The target is a CRISPR-associated protein from Bacteroidota, with this sequence: MLINLSNHPFSSWPENQQQAAIKQYGEVTDLPFPHIDPSADHDQVLMLAEDHLSKIRKMPPATVHLMGELTFCFILAGLLRKDGIPCVSSTTRREVVMHHNVKTAVFEFVKFRPYY

Its site is a stretch of strands with neighboring helices and loops, addressed here by a 72-residue minibinder that starts as: GRGRLIFTVEVPEEQLEAFAREFDRLLDFAQANFDDVMASEEYWREFRPVAEAWMAELERKFGVEIEMERIQ

The two are predicted to dock like this:
Amino acid sequence: MLINLSNHPFSSWPENQQQAAIKQYGEVTDLPFPHIDPSADHDQVLMLAEDHLSKIRKMPPATVHLMGELTFCFILAGLLRKDGIPCVSSTTRREVVMHHNVKTAVFEFVKFRPYY
Amino acid sequence: GRGRLIFTVEVPEEQLEAFAREFDRLLDFAQANFDDVMASEEYWREFRPVAEAWMAELERKFGVEIEMERIQ
Repeated sequence: MLINLSNHPFSSWPENQQQAAIKQYGEVTDLPFPHIDPSADHDQVLMLAEDHLSKIRKMPPATVHLMGELTFCFILAGLLRKDGIPCVSSTTRREVVMHHNVKTAVFEFVKFRPYY
Repeated sequence: GRGRLIFTVEVPEEQLEAFAREFDRLLDFAQANFDDVMASEEYWREFRPVAEAWMAELERKFGVEIEMERIQ
């Protein structure tokens, strides 16, 4: 099972990214990414990360797909690591090809990469 | 299908190195926004005019035509 903790629901992912998630993890369940107040201090972000860890602990055993605001993601990934919960992010390839004088740049999803 | 964001441009050989240095900044911007742009029409609508304005500046400076395509 994959818990998608990101700003984009699984239904919105490109088909190849959806297929990769299903193939590797089976079922995908969305957990909405929280709003991170720009004025929040560290302790407020830590409390929010602890709240989300608590939600994740109440779900069936899963890998967490985590993408979003950097400070929240860093703190939560650390908490997940301490609990032995696998955590991944999505990767994107930039491929630049030259054919004669035509330059083509292509961006696409590649894989899920472990935080640890 | 395969979600992709694609930029295509024909550049005169004598301008390749100079163009590439400035084009790389546009590509860095596209990479930073890729996930949002591929997953959300709202993000695409906000991204597109910014990217196209940047492309237009490069087109004017180097006398080229840059094409951008989002494939979902």

On the target, the site runs along N101 to F109, takes in T92 and R94, and extends to a patch from H8 to Q17. The binder's first strand pairs backbone to backbone with target K103, A105 and F107. Its first helix lies across target R94 and F107 and reaches target H8, while its N-terminal loop meets target E15, N16 and E108.

All structures here are computed, so every effect on binding is a prediction rather than a measurement. Each variant is made from, and compared with, the best design so far, called the incumbent.

## Variant 1: D36E

Does D36E enhance affinity over the starting design? No, predicted affinity is greatly diminished. In the binder's first helix, D36 hydrogen-bonds to target H8 and rests against it. Glutamate keeps the charge but adds a methylene, and the variant has no reliable bound arrangement. This suggests that the acid's reach matters.

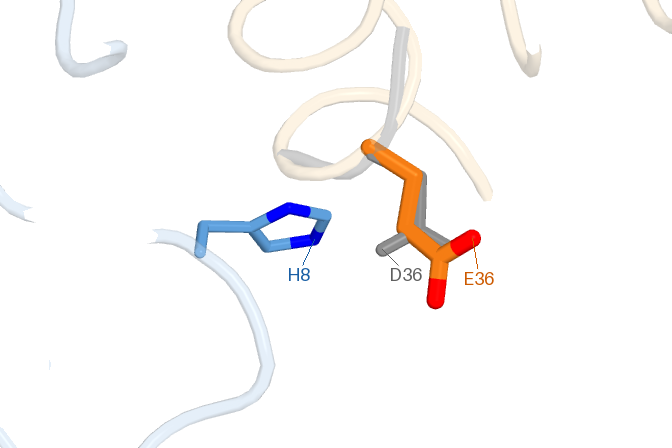
D36E beside target H8, with the old side chain gray, the new one orange and target residues blue. The close-ups each come from a single predicted structure, whose polar contacts are dashed; the text counts only contacts that most of the models share.

## Variant 2: F34L

Is the F34L variant likely to gain or lose affinity? It is predicted to lose a great deal. F34, in the binder's first helix, nestles against target T92, F107 and E108. With leucine, the binder cannot be placed with confidence. A smaller, branched hydrophobe probably cannot cover the surface that the flat ring does.

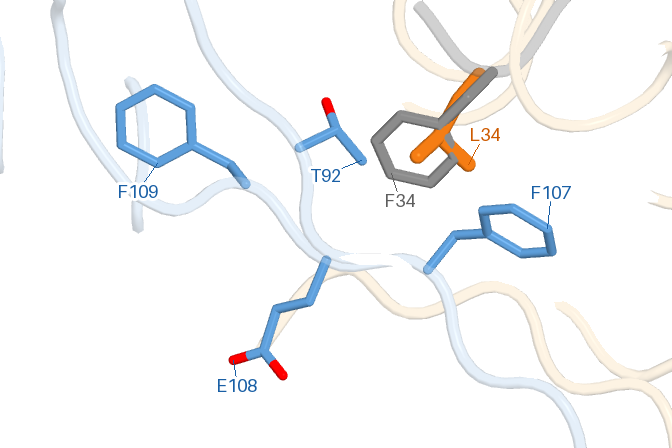
F34L with target T92, F107, E108 and F109.

## Variant 3: F34E

Is binding worse or better with F34E? Far worse, by prediction. The binder gives up the same ring, and again no dependable complex emerges. Glutamate would put a negative charge beside target F107 and E108, plausibly adding repulsion to the loss of nonpolar contact.

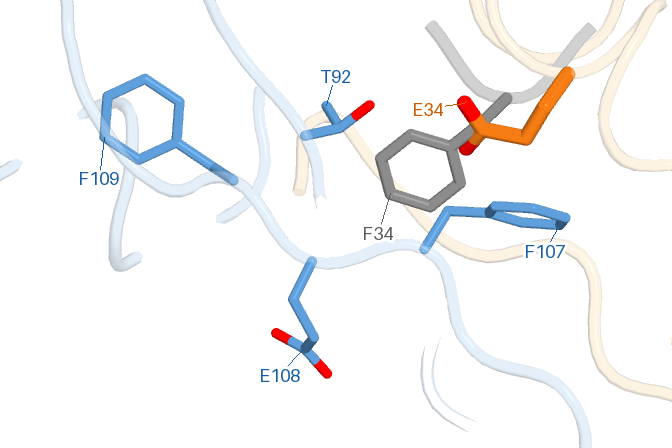
F34E with target T92, F107, E108 and F109.

## Variant 4: M38F

Does M38F enhance affinity over the incumbent? No, modeled affinity falls steeply. M38, in the binder's first helix, only grazes target S12 and P14, yet phenylalanine leaves the binding mode uncertain. A rigid ring may fit poorly where a flexible chain sits, though such faint contacts do not explain the loss.

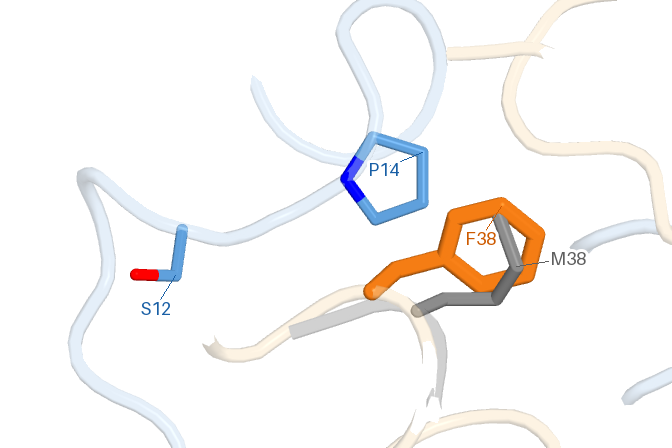
M38F with target S12 and P14.

## Variant 5: D28W

Is D28W likely to gain or lose affinity? It is expected to lose affinity. D28, in the binder's first helix, forms a salt bridge with target R94, which tryptophan merely brushes. Binder D24 picks up a bridge to that arginine, while binder E10 loses its hydrogen bond to target N101. The substitute bridge apparently does not repay these losses.

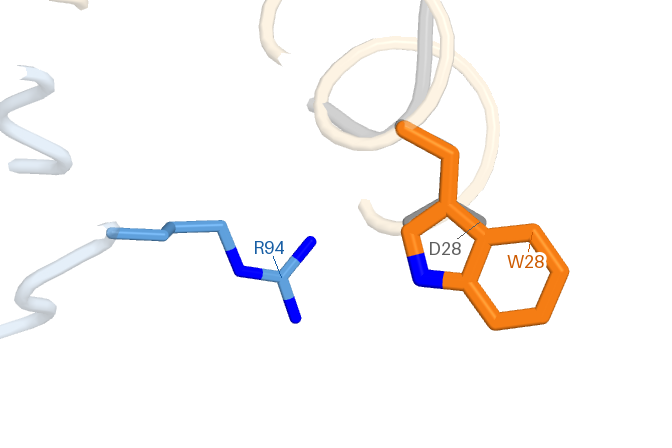
D28W with target R94.

## Variant 6: L5Y

Is binding worse or better with L5Y? Predicted binding is much worse. L5, on the binder's first strand, meets target F107 through both backbone hydrogen bonding and side-chain contact. Tyrosine yields no trustworthy placement, perhaps because its larger, hydroxyl-tipped ring disturbs the strand pairing.

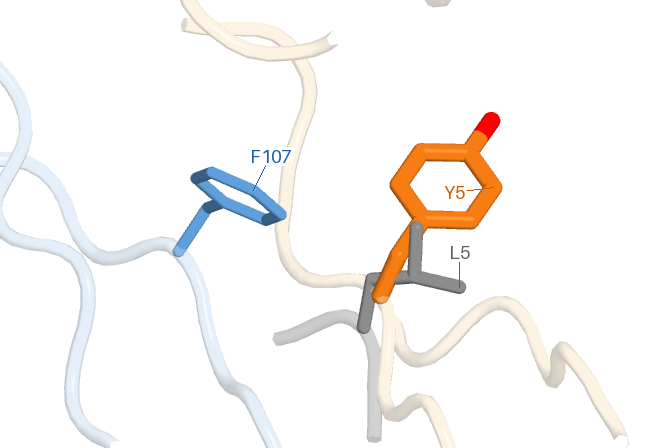
L5Y with target F107.

## Variant 7: G3W

Does the G3W variant show enhanced affinity? No, computed affinity is sharply diminished. G3, in the binder's N-terminal loop, hydrogen-bonds through its backbone to target N16. With tryptophan, the complex is no longer well defined. The loop may need glycine's small size or backbone freedom to approach so closely.

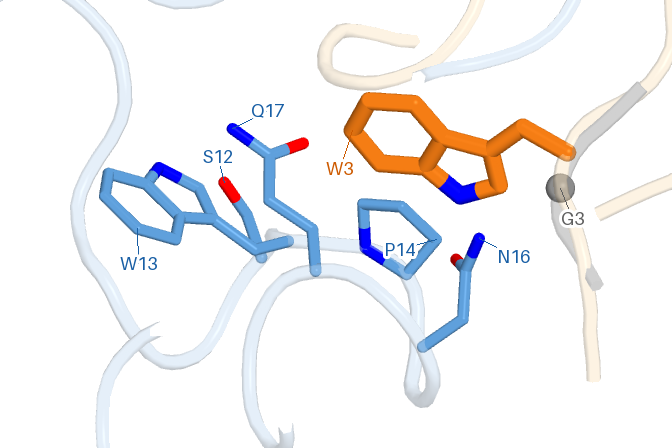
G3W with target S12, W13, P14, N16 and Q17.

## Variant 8: E10Q and F34Q

Is a variant with E10Q and F34Q likely to gain or lose affinity? A heavy loss is predicted. Binder E10, on the first strand, touches target N101 and V102 and hydrogen-bonds to the former, while binder F34 lies against target F107. The pair of glutamines gives no convincing complex. Earlier results make losing the ring a plausible cause, but the two effects are not separated.

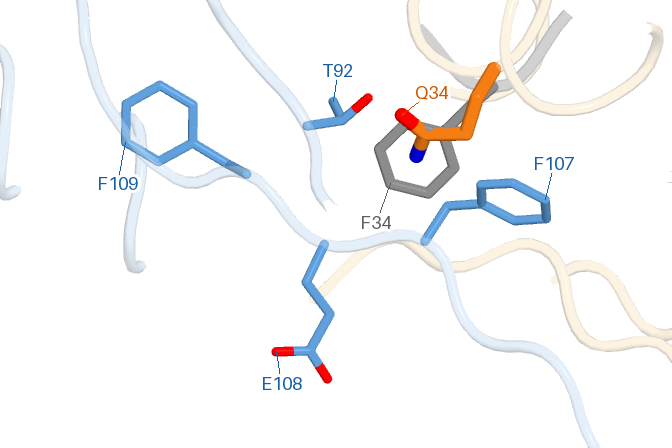
F34Q with target T92, F107, E108 and F109.

## Variant 9: W54R

Is binding worse or better with W54R? Better, by prediction, and this variant becomes the incumbent. Position 54 lies in the binder's second helix, where neither tryptophan nor arginine keeps contact with the target. Elsewhere, binder F23 gains contact with target A105, and binder Y43 leaves target H8. The helices may settle differently, but the contacts offer no direct explanation.

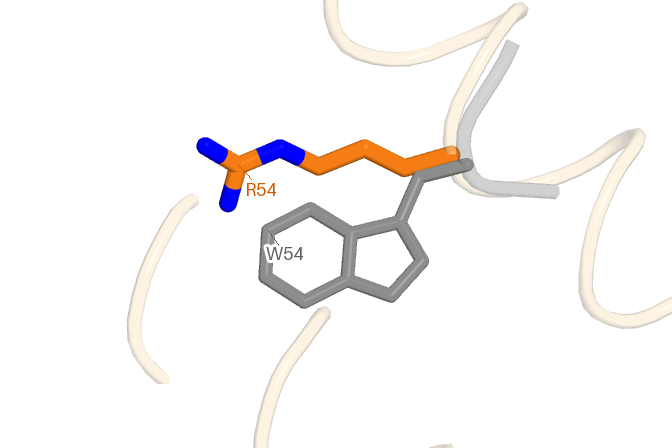
W54R, with no target residue near enough to draw.

## Variant 10: S40E

Does S40E enhance affinity over the new incumbent? No, expected affinity is much diminished. S40, in the loop after the binder's first helix, skims target H8, and glutamate only skims target N7 and H8. Binder R4 even gains a salt bridge to target E108, and binder Y43 returns to target H8. These contacts leave the loss unexplained.

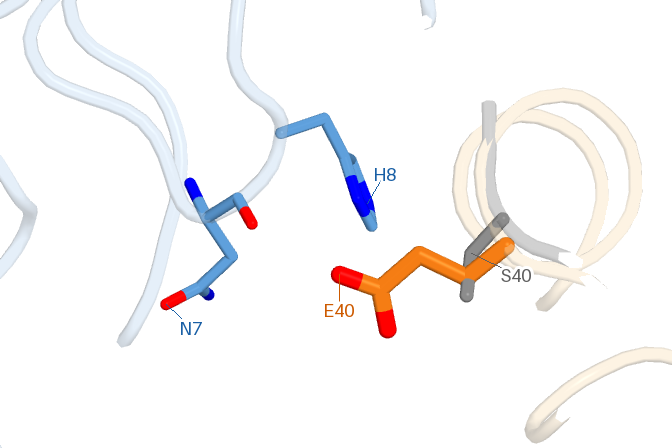
S40E with target N7 and H8.

## Variant 11: E10K

Is E10K likely to gain or lose affinity? Likely neither: predicted affinity holds, and the incumbent stays. On the binder's strand, lysine lies against target N101 and V102 just as glutamate does. The contact probably depends more on the side chain's carbon stem than on its charge.

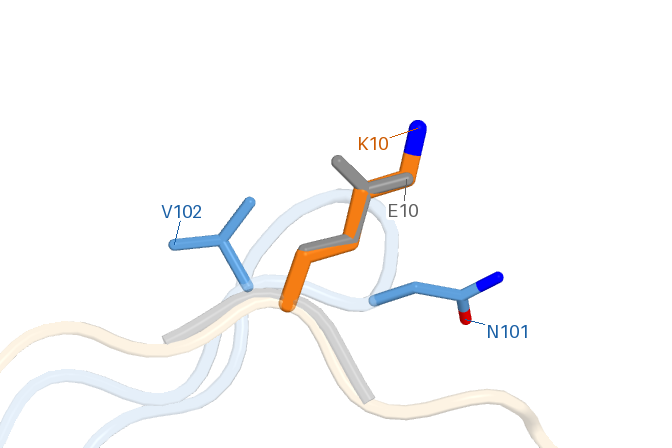
E10K with target N101 and V102.

## Variant 12: G1W and R2L

Is binding worse or better with G1W and R2L? Modeled binding is far worse. At the binder's N-terminus, the G1 backbone hydrogen-bonds to target E15 and N16, and binder R2 forms a salt bridge with target E108. The variant finds no reliable position on the target. Hydrophobic bulk seems ill suited to this polar patch, though either mutation could be responsible.

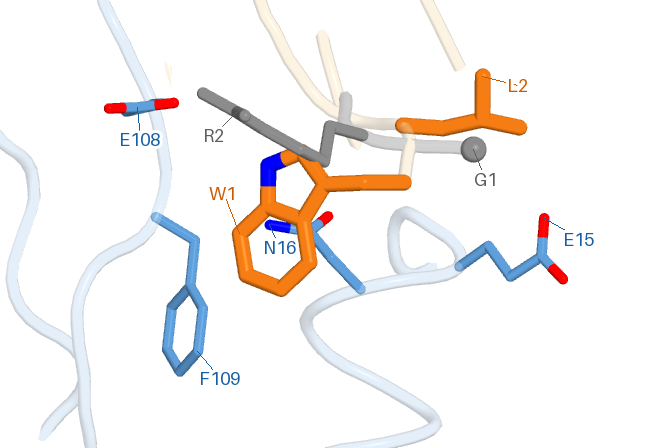
G1W and R2L with target E15, N16, E108 and F109.

## Variant 13: G3E and M38Q

Do G3E and M38Q together enhance affinity? No, predicted affinity drops greatly. In the incumbent, the G3 backbone bonds to target N16, and binder M38 now rests on target P14. After the mutations, the binder's placement is uncertain. Crowding the loop and weakening a nonpolar contact are both possible causes.

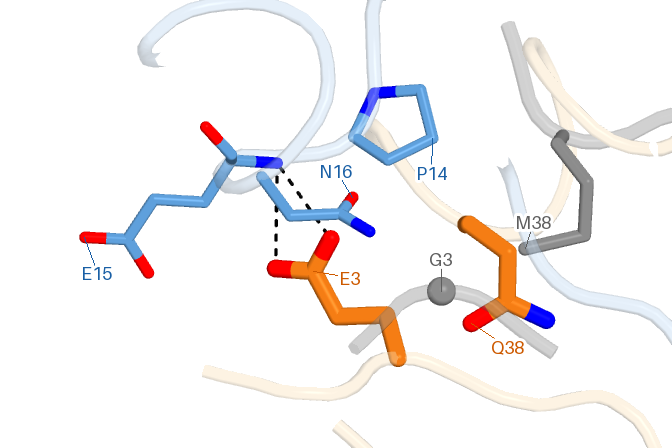
G3E and M38Q with target P14, E15 and N16.

## Variant 14: D36T

Is D36T likely to gain or lose affinity? It is expected to lose heavily. Binder D36 hydrogen-bonds to target H8, and although threonine can also form hydrogen bonds, no credible complex results. Taken with D36E, this suggests that the position needs both aspartate's carboxylate and its short reach.

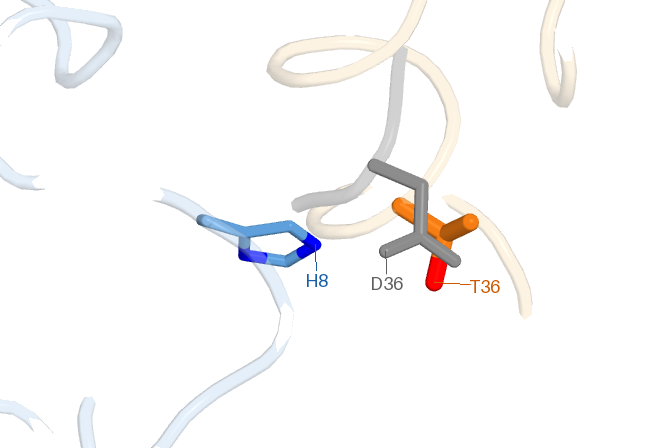
D36T with target H8.

## Variant 15: F7V and L16Q

Is binding worse or better with F7V and L16Q? Predicted binding is better, and both join W54R in the incumbent. On the binder's strand, V7 keeps the backbone bond to target A105 but gives up the ring's contact with target F107. In the binder's first helix, Q16 touches target M98 as leucine does, and its amide adds a hydrogen bond to target N101. Binder F23 loses contact with target A105. The new bond may help, but neither mutation is tested alone.

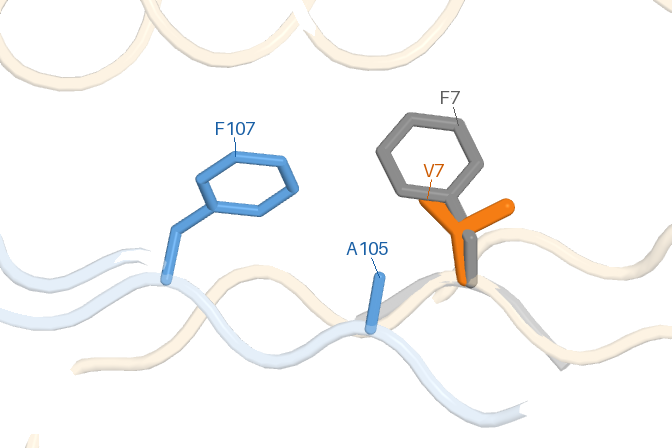
F7V with target A105 and F107.

## Variant 16: L27I

Does L27I enhance affinity over the incumbent? No, computed affinity is greatly diminished. L27, in the binder's first helix, sits against target R94, A105 and F107, and its backbone hydrogen-bonds to that arginine. Isoleucine keeps these neighbors but loses the bond, while binder F23 regains target A105. Branching closer to the backbone may strain the helix or shift its seating.

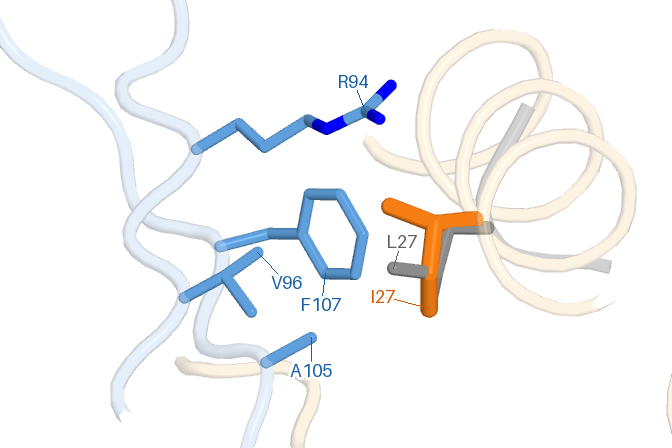
L27I with target R94, V96, A105 and F107.

## Variant 17: R2K

Is R2K likely to gain or lose affinity? Likely neither: modeled affinity is about the same, so the incumbent keeps arginine. In the binder's N-terminal loop, either residue forms the salt bridge with target E108. A positive charge on a long side chain appears sufficient.

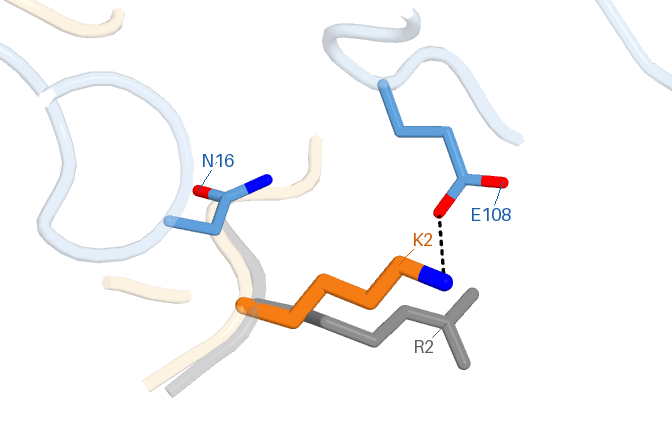
R2K with target N16 and E108.

## Variant 18: L5M

Is binding worse or better with L5M? Much worse, by prediction. On the binder's strand, methionine preserves leucine's backbone bond and side-chain contact with target F107. Binder Q31 gains a hydrogen bond to the backbone of target T92, and binder Q16 loses touch with target M98. These shifts hardly explain the loss, but together with L5Y the result suggests that leucine's shape matters.

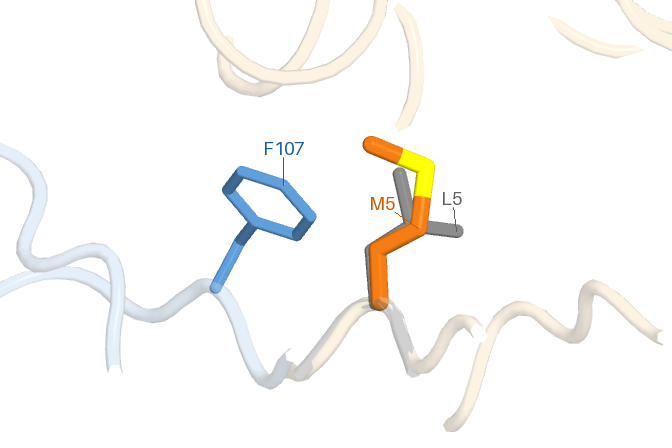
L5M with target F107.

## Variant 19: A39K

Does A39K enhance affinity over the incumbent? Yes, predicted affinity is enhanced, and the mutation is kept. At the end of the binder's first helix, A39 touches target H8 and S12. Lysine lies against target H8, W13 and P14 and makes a backbone hydrogen bond to target S12. Binder D35 also gains contact with target M67, while binder Q16 leaves target M98. Lysine's long stem probably covers surface that alanine cannot reach.

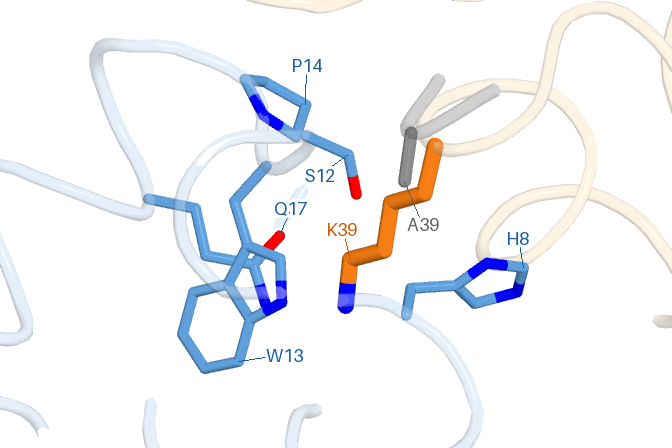
A39K with target H8, S12, W13, P14 and Q17.

## What the predictions favor

The best design overall carries F7V, L16Q, A39K and W54R. It is predicted to bind far better than the start, with a confidently modeled interface, and its sequence is: GRGRLIVTVEVPEEQQEAFAREFDRLLDFAQANFDDVMKSEEYWREFRPVAEARMAELERKFGVEIEMERIQ

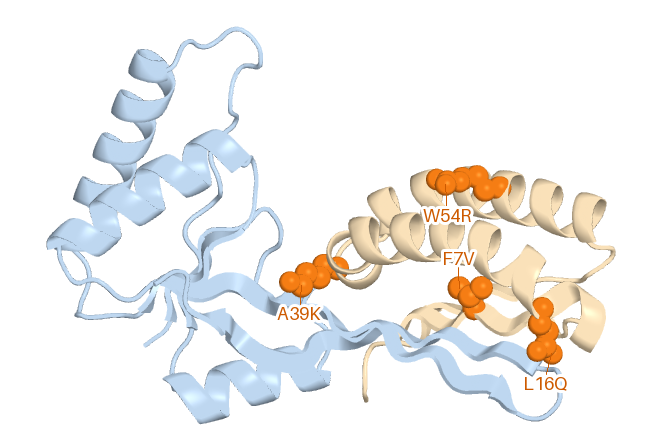
The whole final complex, with the target pale blue, the binder pale orange and side chains that differ from the start as orange spheres.

The predictions favor a binder strand paired along target N101 to F107, with closely fitted hydrophobic side chains around target F107: leucine at binder positions 5 and 27, and phenylalanine at 34. Around this core, they favor aspartate at binder position 28 for target R94, aspartate at 36 for target H8, and arginine or lysine at 2 for target E108. Lysine at binder position 39 suits the patch at target W13 and P14, while binder position 10 accepts glutamate or lysine. Binder V7 and Q16 are favored as a pair, and binder R54 appears to help from outside the interface.

The predictions argue against bulk in place of the binder's N-terminal glycines, phenylalanine at its position 38 and glutamate at 40. They also warn against assuming that similar side chains are interchangeable: L5M, L27I, F34L and D36E all look mild, yet each carries a large predicted cost.